# Designing a nanobody against endoribonuclease YbeY

The target is endoribonuclease YbeY from Chloroflexota: MVTHPPSRLTLEHPPNTPSPPQEEGIMVTLQVKRNIRLLVEKSKLLQAAQLTLDMAELAQKAELGIVIGNDEFIRSLNKKYRQVDAPTDVLSFTAGEVDPDTSDLYLGDVVISLPRAQEQANTGGHLLVEELQLLVVHGSLHLLGYDHVEASEKNKMQAAQDKILGELGVRAIGKL

The starting nanobody, numbered sequentially along its chain, is: EVQLVESGGGLVQAGGSLRLSCVASGITIGNYPMAWYRQPPGNERDWVATIVNDATAYADSVKGRFTVSRDNAKNTLYLQMNSLEPEDTATYYCWDYFDKIWGQGTLVTVSS

Computed backbone of the complex, before any changes:
């Protein structure tokens, strides 16, 4: 689900977690909110987003952020921006509508509830890291303009998601 | 079935402005990643601008002069070109990253 917050969410640096190196062009960042213990390799989440961006074959390099939080955090965003007072597993926030500028291709942020991801992994009988990679791919595809409301769009998004997950070694767990 | 049709090109004096349109049919472009490219006479196709959802990026040679935008109600991508220079002379193409299709192009000629 896609929404338009202010131009960029204010994110706090995760405690005890080194920031990934920043490279000119494609920039995938990961923030883990305070009081969240993320026990998966962060590089796998960065890889999921990076591979999704690479599949788009954009001529210029692009940037997005991944934010891992708890149910209360994502519920507050869901309430503020979608008027839905409930947690959800993932939200995608596209870059806000600011005066179009010529200098920055910032796609937006993918915000994930770790507790919801854990519950979904348990229910689906697969690893937490696999569920998180699915949610990152799903949210990143929304930032790239994919949607699954209409059947033709759903088929296109499902095919992209399946291909990306296959390359990550994560099979067939995210049906749209 | 899926087609992109560019229009709005023509002859313009240096310093002038043009607005190019790229109308999509057979698909709803929505928030698709789309781009403008240009091919100067006798040269390869060069990237000009990209739009993904609301995010935009521009080649250095056009920053501050060109603006990419879209109107989903008209299923149309736009390129507003201001302060045109003779070096902007080219055939301009729109590109759909999802369907991997090009339009037929529209010629822009900027005279001194």
């Amino acid at each position: 689900m896609v929404t338009h917050p202010p131009s960029r969410l204010t994110l706090e640096h995760p405690p005890n977690t080194p920031s990934p190196p920043q490279e000119e062009g494609i920039m995938v960042t990961l923030q883990v909110k305070r009081n969240i213990r993320l026990l998966v390799e962060k590089s796998k989440l960065l890889q999921a987003a990076q591979l999704t961006l690479d599949m788009a074959e954009l001529a210029q390099k692009a940037e997005l952020g991944i934010v891992i939080g708890n149910d209360e955090f994502i519920r507050s965003l869901n309430k503020k921006y979608r008027q839905v007072d409930a947690p959800t597993d993932v939200l995608s926030f596209t870059a806000g509508e600011v005066d179009p500028d010529t200098s920055d291709l910032y796609l937006g942020d993918v915000v994930i509830s770790l507790p919801r991801a854990q519950e979904q992994a348990n229910t689906g009988g697969h690893l937490l890291v696999e569920e998180l990679q699915l949610l990152v791919v799903h949210g990143s595809l929304h930032l790239l303009g994919y949607d699954h409301v209409e059947a033709s769009e759903k088929n296109k998004m499902q095919a992209a998601q399946d291909k990306i997950l296959g390359e990550l070694g994560v099979r067939a767990i995210g049906k749209l | 079935e899926v087609q992109l049709v560019e229009s709005g090109g023509g002859l313009v004096q240096a310093g002038g402005s043009l607005r190019l349109s790229c109308v999509a049919s057979g698909i709803t472009i929505g928030n698709y990643p789309m781009a403008w490219y240009r091919q100067p006479p006798g040269n390869e196709r060069d990237w000009v601008a990209t739009i993904v959802n609301d995010a935009t990026a521009y080649a250095d040679s056009v920053k501050g002069r060109f603006t990419v935008s879209r109107d989903n109600a008209k299923n149309t991508l736009y390129l507003q070109m201001n302060s045109l220079e003779p070096e902007d002379t080219a055939t301009y193409y729109c590109w759909d990253y999802f369907d991997k299709i090009w339009g037929q192009g529209t010629l822009v000629t900027v005279s001194s």

All structures and binding effects described here are computed predictions, not measurements.

## CDR3 and CDR1 near the target's G145 and Y146

The first mutant combines T56→K in CDR2 with F98→V in CDR3. T56 grazes the target's D104 and L105, while F98 rests against its G145 and Y146. The pair gives a predicted better binder than the starting design and becomes the parent, the design that further mutants build on. K56 only brushes L105, but V98 meets the target's Y146 and K156. The binder's Y32 settles against G145 and Y146, moving its hydrogen bond from K156 to E153. Valine may make room for Y32, though neither substitution can be credited alone.

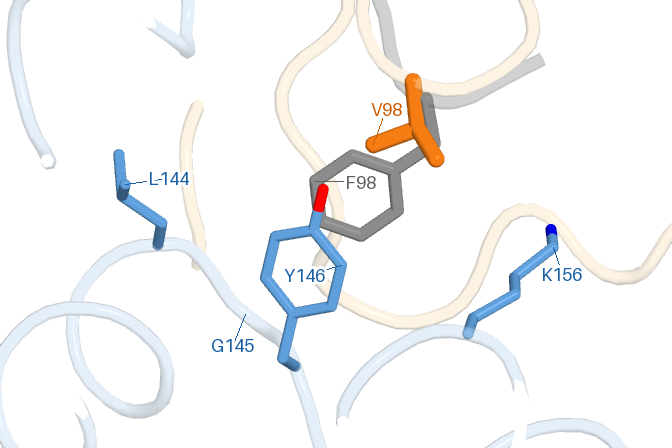
F98→V beside the target's G145, Y146 and K156, with the old side chain gray, the new one orange and target residues blue. In every panel, a dashed line is a polar contact in that particular model; some don't hold up in repeat predictions, and the text doesn't count them.

Next is N31→W in CDR1, where asparagine skims the target's L144 and G145. Predicted binding is on par with the parent's, so the parent stays. Tryptophan lies against G145, a contact that apparently adds little.

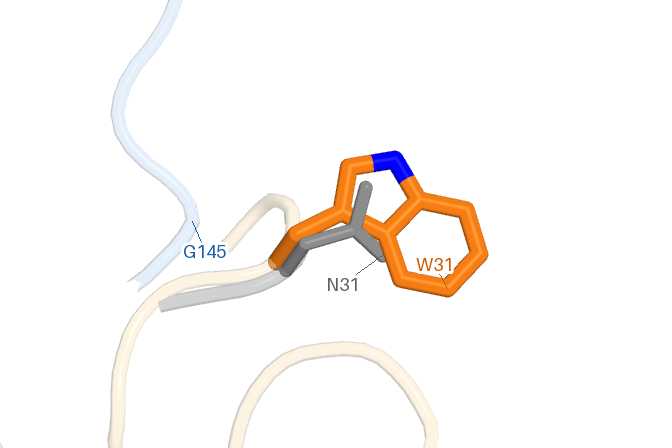
N31→W beside the target's G145.

P33→F replaces a CDR1 proline that contacts the target's L58 and L144. The swap is expected to leave a much weaker binder. Phenylalanine reaches L105, L107 and L144, but the binder's V52 loses L107 and its Y97 loses E57 and L58. The large ring probably crowds its neighbors, and losing proline may loosen the loop.

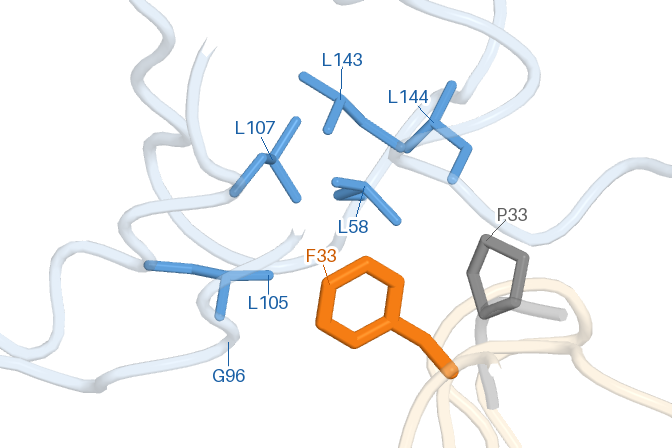
P33→F among the target's L58, L105, L107 and L144.

## The target's leucine patch and its borders

T50→S and V52→L come together in CDR2. T50 rests on and hydrogen-bonds to the target's Q60, while V52 nestles against its L105, L107 and L144. This mutant is likely a poorer binder than the parent. Serine hardly reaches Q60, leucine keeps the same three partners, and the binder's Y32 and P33 lose E153 and L144, respectively. The missing hydrogen bond, the added bulk or both could be responsible.

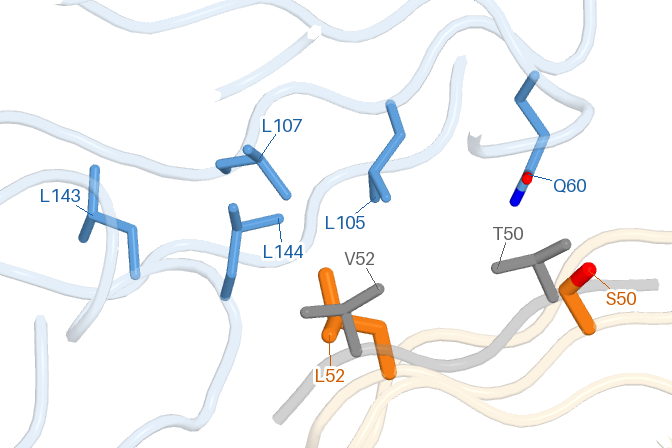
T50→S and V52→L near the target's Q60, L105, L107 and L144.

Another pair is Y32→T and Y97→F. The binder's Y32 touches the target's G145, Y146, E153 and K156, with a hydrogen bond to E153. Its Y97 lies on E57 and L58 and hydrogen-bonds to the backbone of A59. Modelled binding is about equal to the parent's, and the pair is not kept. Both hydrogen bonds vanish, yet T32 still covers G145 and Y146, and F97 still covers E57 and L58. Close packing may matter more here than either hydroxyl.

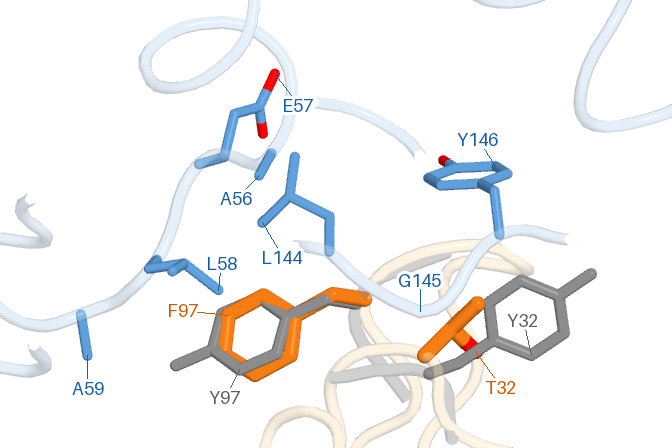
Y32→T and Y97→F with the target's E57, L58, A59, G145 and Y146.

N31→I revisits the asparagine that skims the target's L144 and G145. Swapping in isoleucine is predicted to weaken binding greatly. Its own contacts are just as faint, but the neighboring Y32 loses G145 and E153. Since tryptophan is tolerated, size is an unlikely cause. Isoleucine's branching close to the backbone may instead distort CDR1.

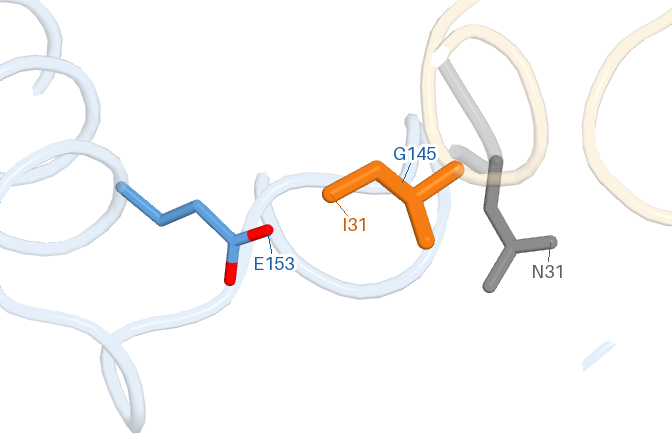
N31→I near the target's G145 and E153.

T50→V and V52→R replace the binder's hydrogen-bonding partner for Q60 and its valine on the target's leucines. The result is likely a far poorer binder than the parent. No reliable bound arrangement emerges, so the new contacts are unknown. A long, charged arginine among leucines is a plausible problem, but valine also gives up the hydroxyl facing Q60.

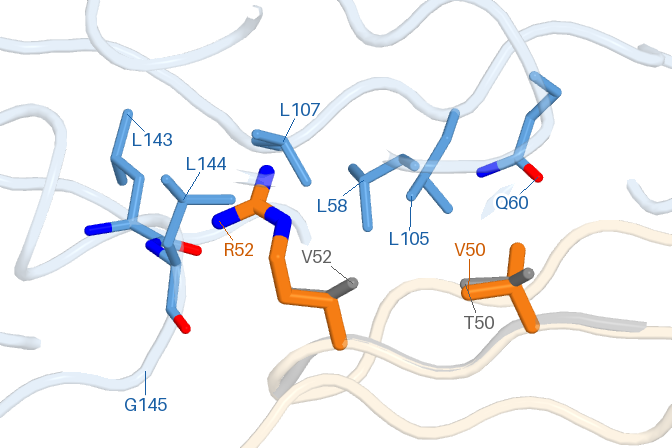
T50→V and V52→R laid onto the parent's pose, near the target's Q60, L105, L107 and L144.

A55→Q lengthens a CDR2 side chain that touches the target's L105. Computed binding matches the parent's, so alanine stays. Glutamine keeps L105 and hydrogen-bonds to the backbone of the target's Y106, while the binder's P33 loses L144. The gain and loss may cancel.

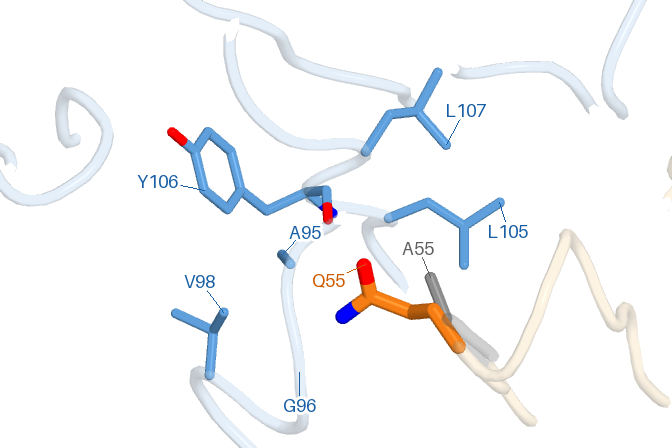
A55→Q beside the target's L105 and Y106.

## CDR3 against the target's Y146 and K156

V98→A trims the binder's valine lying against the target's Y146 and K156. The swap is expected to leave a weaker binder. Alanine scarcely reaches either residue, and the binder's Y32 loses E153. Valine's two extra carbons probably fill space that alanine leaves empty.

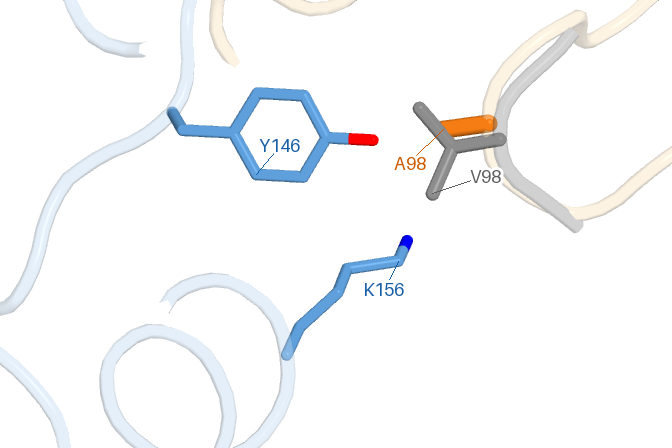
V98→A facing the target's Y146 and K156.

## CDR2 across the leucines and their polar rim

V52→M changes only the binder's valine on the target's L105, L107 and L144. It gives a predicted far poorer binder than the parent. Methionine touches all three and adds L58, but the binder's A57 slips off L105 and its Y32 loses packing against E153. The longer side chain may shift how the whole nanobody sits.

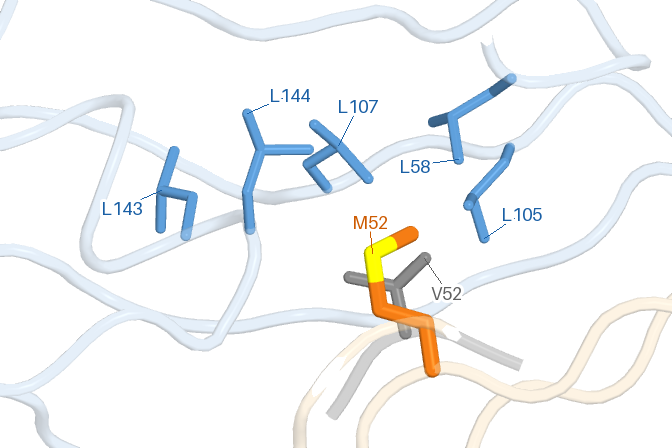
V52→M among the target's L58, L105, L107 and L144.

K56→T restores the binder's original threonine and comes with A57→N. K56 only brushes the target's L105, whereas A57 sits against Q60 and L105. Modelled binding is weaker than the parent's. T56 remains peripheral, and N57 trades alanine's packing for a hydrogen bond to the backbone of the target's S103. That may be a poor trade, though losing the lysine could also contribute.

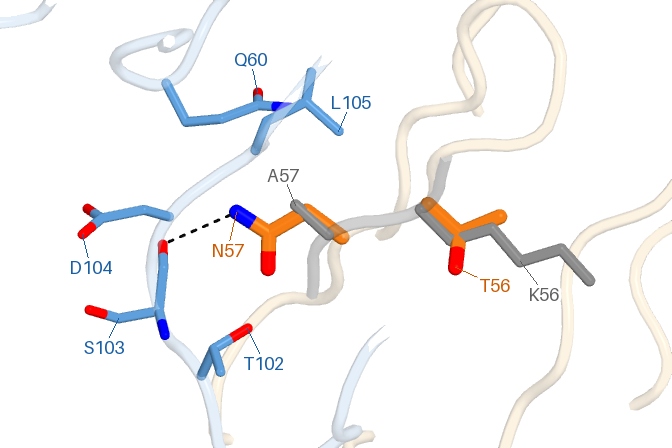
K56→T and A57→N near the target's Q60, S103 and L105.

V52→F puts an aromatic ring where the binder's valine meets the target's L105, L107 and L144. This swap should, by prediction, leave a much weaker binder. The ring adds the target's G96 and L143, but the binder's Y32 loses packing on Y146 and E153, and its P33 loses L144. As with methionine, extra bulk seems to gain local contacts while unseating other parts of the binder.

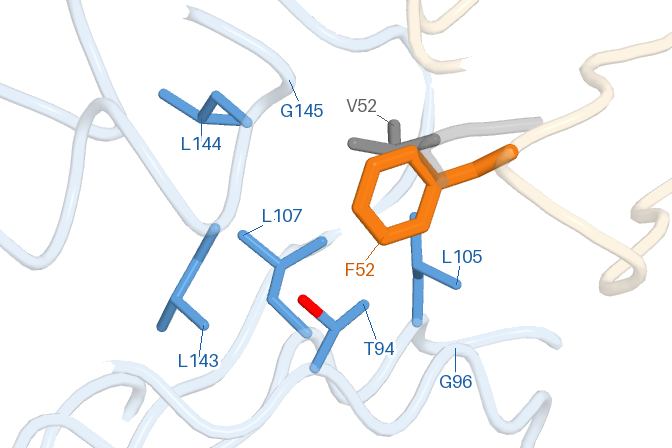
V52→F among the target's G96, L105, L107, L143 and L144.

N53→R replaces a binder asparagine that touches the target's T94 and hydrogen-bonds to the backbone of L143. The mutant is likely a better binder and becomes the new parent. Arginine lies along T94, L143 and G145 and hydrogen-bonds to the backbone of H142. Its long stem and polar tip probably suit this rim of exposed backbone. The binder's Y32 loses E153 and its P33 loses L144, suggesting that neither contact is essential.

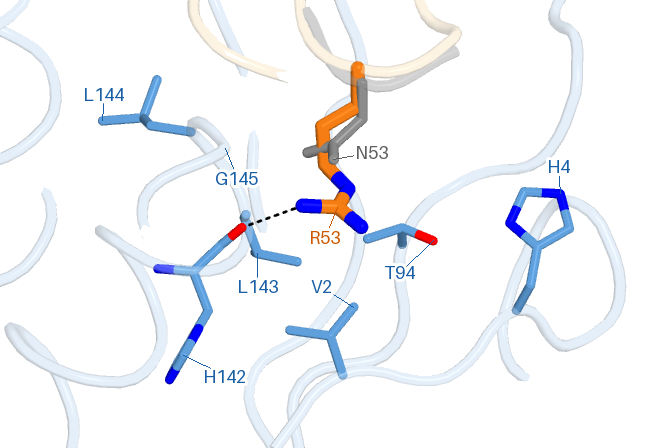
N53→R beside the target's T94, H142, L143 and G145.

T50→N changes a binder threonine that, in this parent, touches the target's Q60 without a hydrogen bond. Predicted binding is stronger than the parent's, and the substitution is carried forward. Asparagine both contacts and hydrogen-bonds to Q60, plausibly because the two amides pair well. Other contacts shift too: the binder's A55 gains G96 and its K63 bonds to the backbone of P100, while its V52 loses L107.

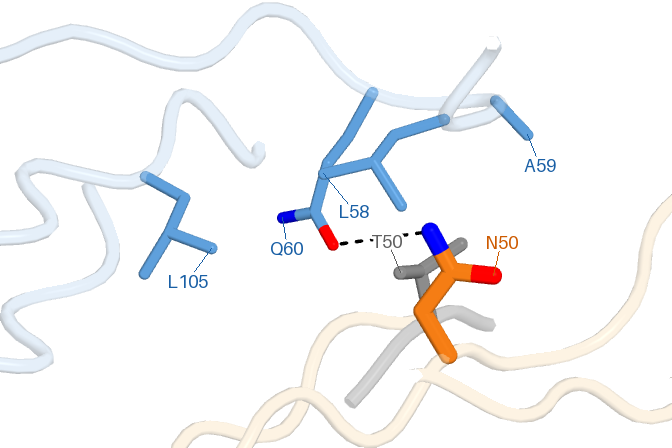
T50→N near the target's L58, A59 and Q60.

V52→T replaces a binder valine that now contacts the target's L58, L105 and L144. The swap is expected to leave a far weaker binder. Threonine loses all three and settles against L107 instead, while the binder's N50 loses its packing on Q60. Threonine has nearly valine's shape, so the likely trouble is its polar hydroxyl among nonpolar side chains.

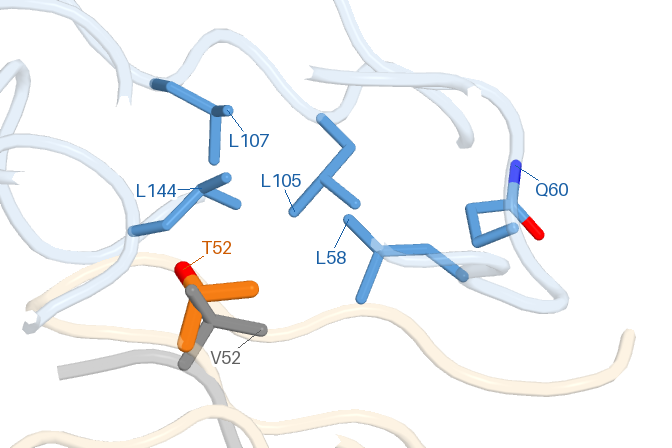
V52→T among the target's L58, L105, L107 and L144.

## The whole interface

The best design carries T50→N, N53→R, T56→K and F98→V. It is predicted to bind far better than the starting nanobody, with a confidently modelled interface.

Its sequence is: EVQLVESGGGLVQAGGSLRLSCVASGITIGNYPMAWYRQPPGNERDWVANIVRDAKAYADSVKGRFTVSRDNAKNTLYLQMNSLEPEDTATYYCWDYVDKIWGQGTLVTVSS

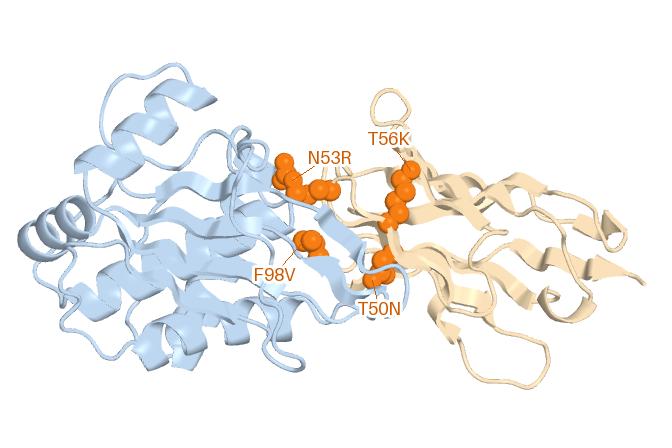
The final complex, with the target pale blue, the binder pale orange and side chains that differ from the start as orange spheres.

The predictions favor compact, nonpolar side chains against the target's L58, L105 and L144, supplied by the binder's V52 and P33. Every mutant that replaces either fares worse. Around this core they favor polar groups with the right reach: asparagine at binder position 50 for the target's Q60, and arginine at 53 for the backbone of H142.

Valine at binder position 98 suits the target's Y146 and K156, and Y32 and Y97 supply packing, though their hydroxyls seem dispensable. The binder's D99 and K100 form salt bridges with the target's K156 and E57, but neither is varied here. The binder's K56 is retained without evidence of a benefit of its own.

The predictions argue against added bulk at binder positions 33 and 52, polarity at 52, isoleucine at 31 and alanine at 98. Overall, they favor a snug fit on the leucines with well-placed polar contacts around the edge.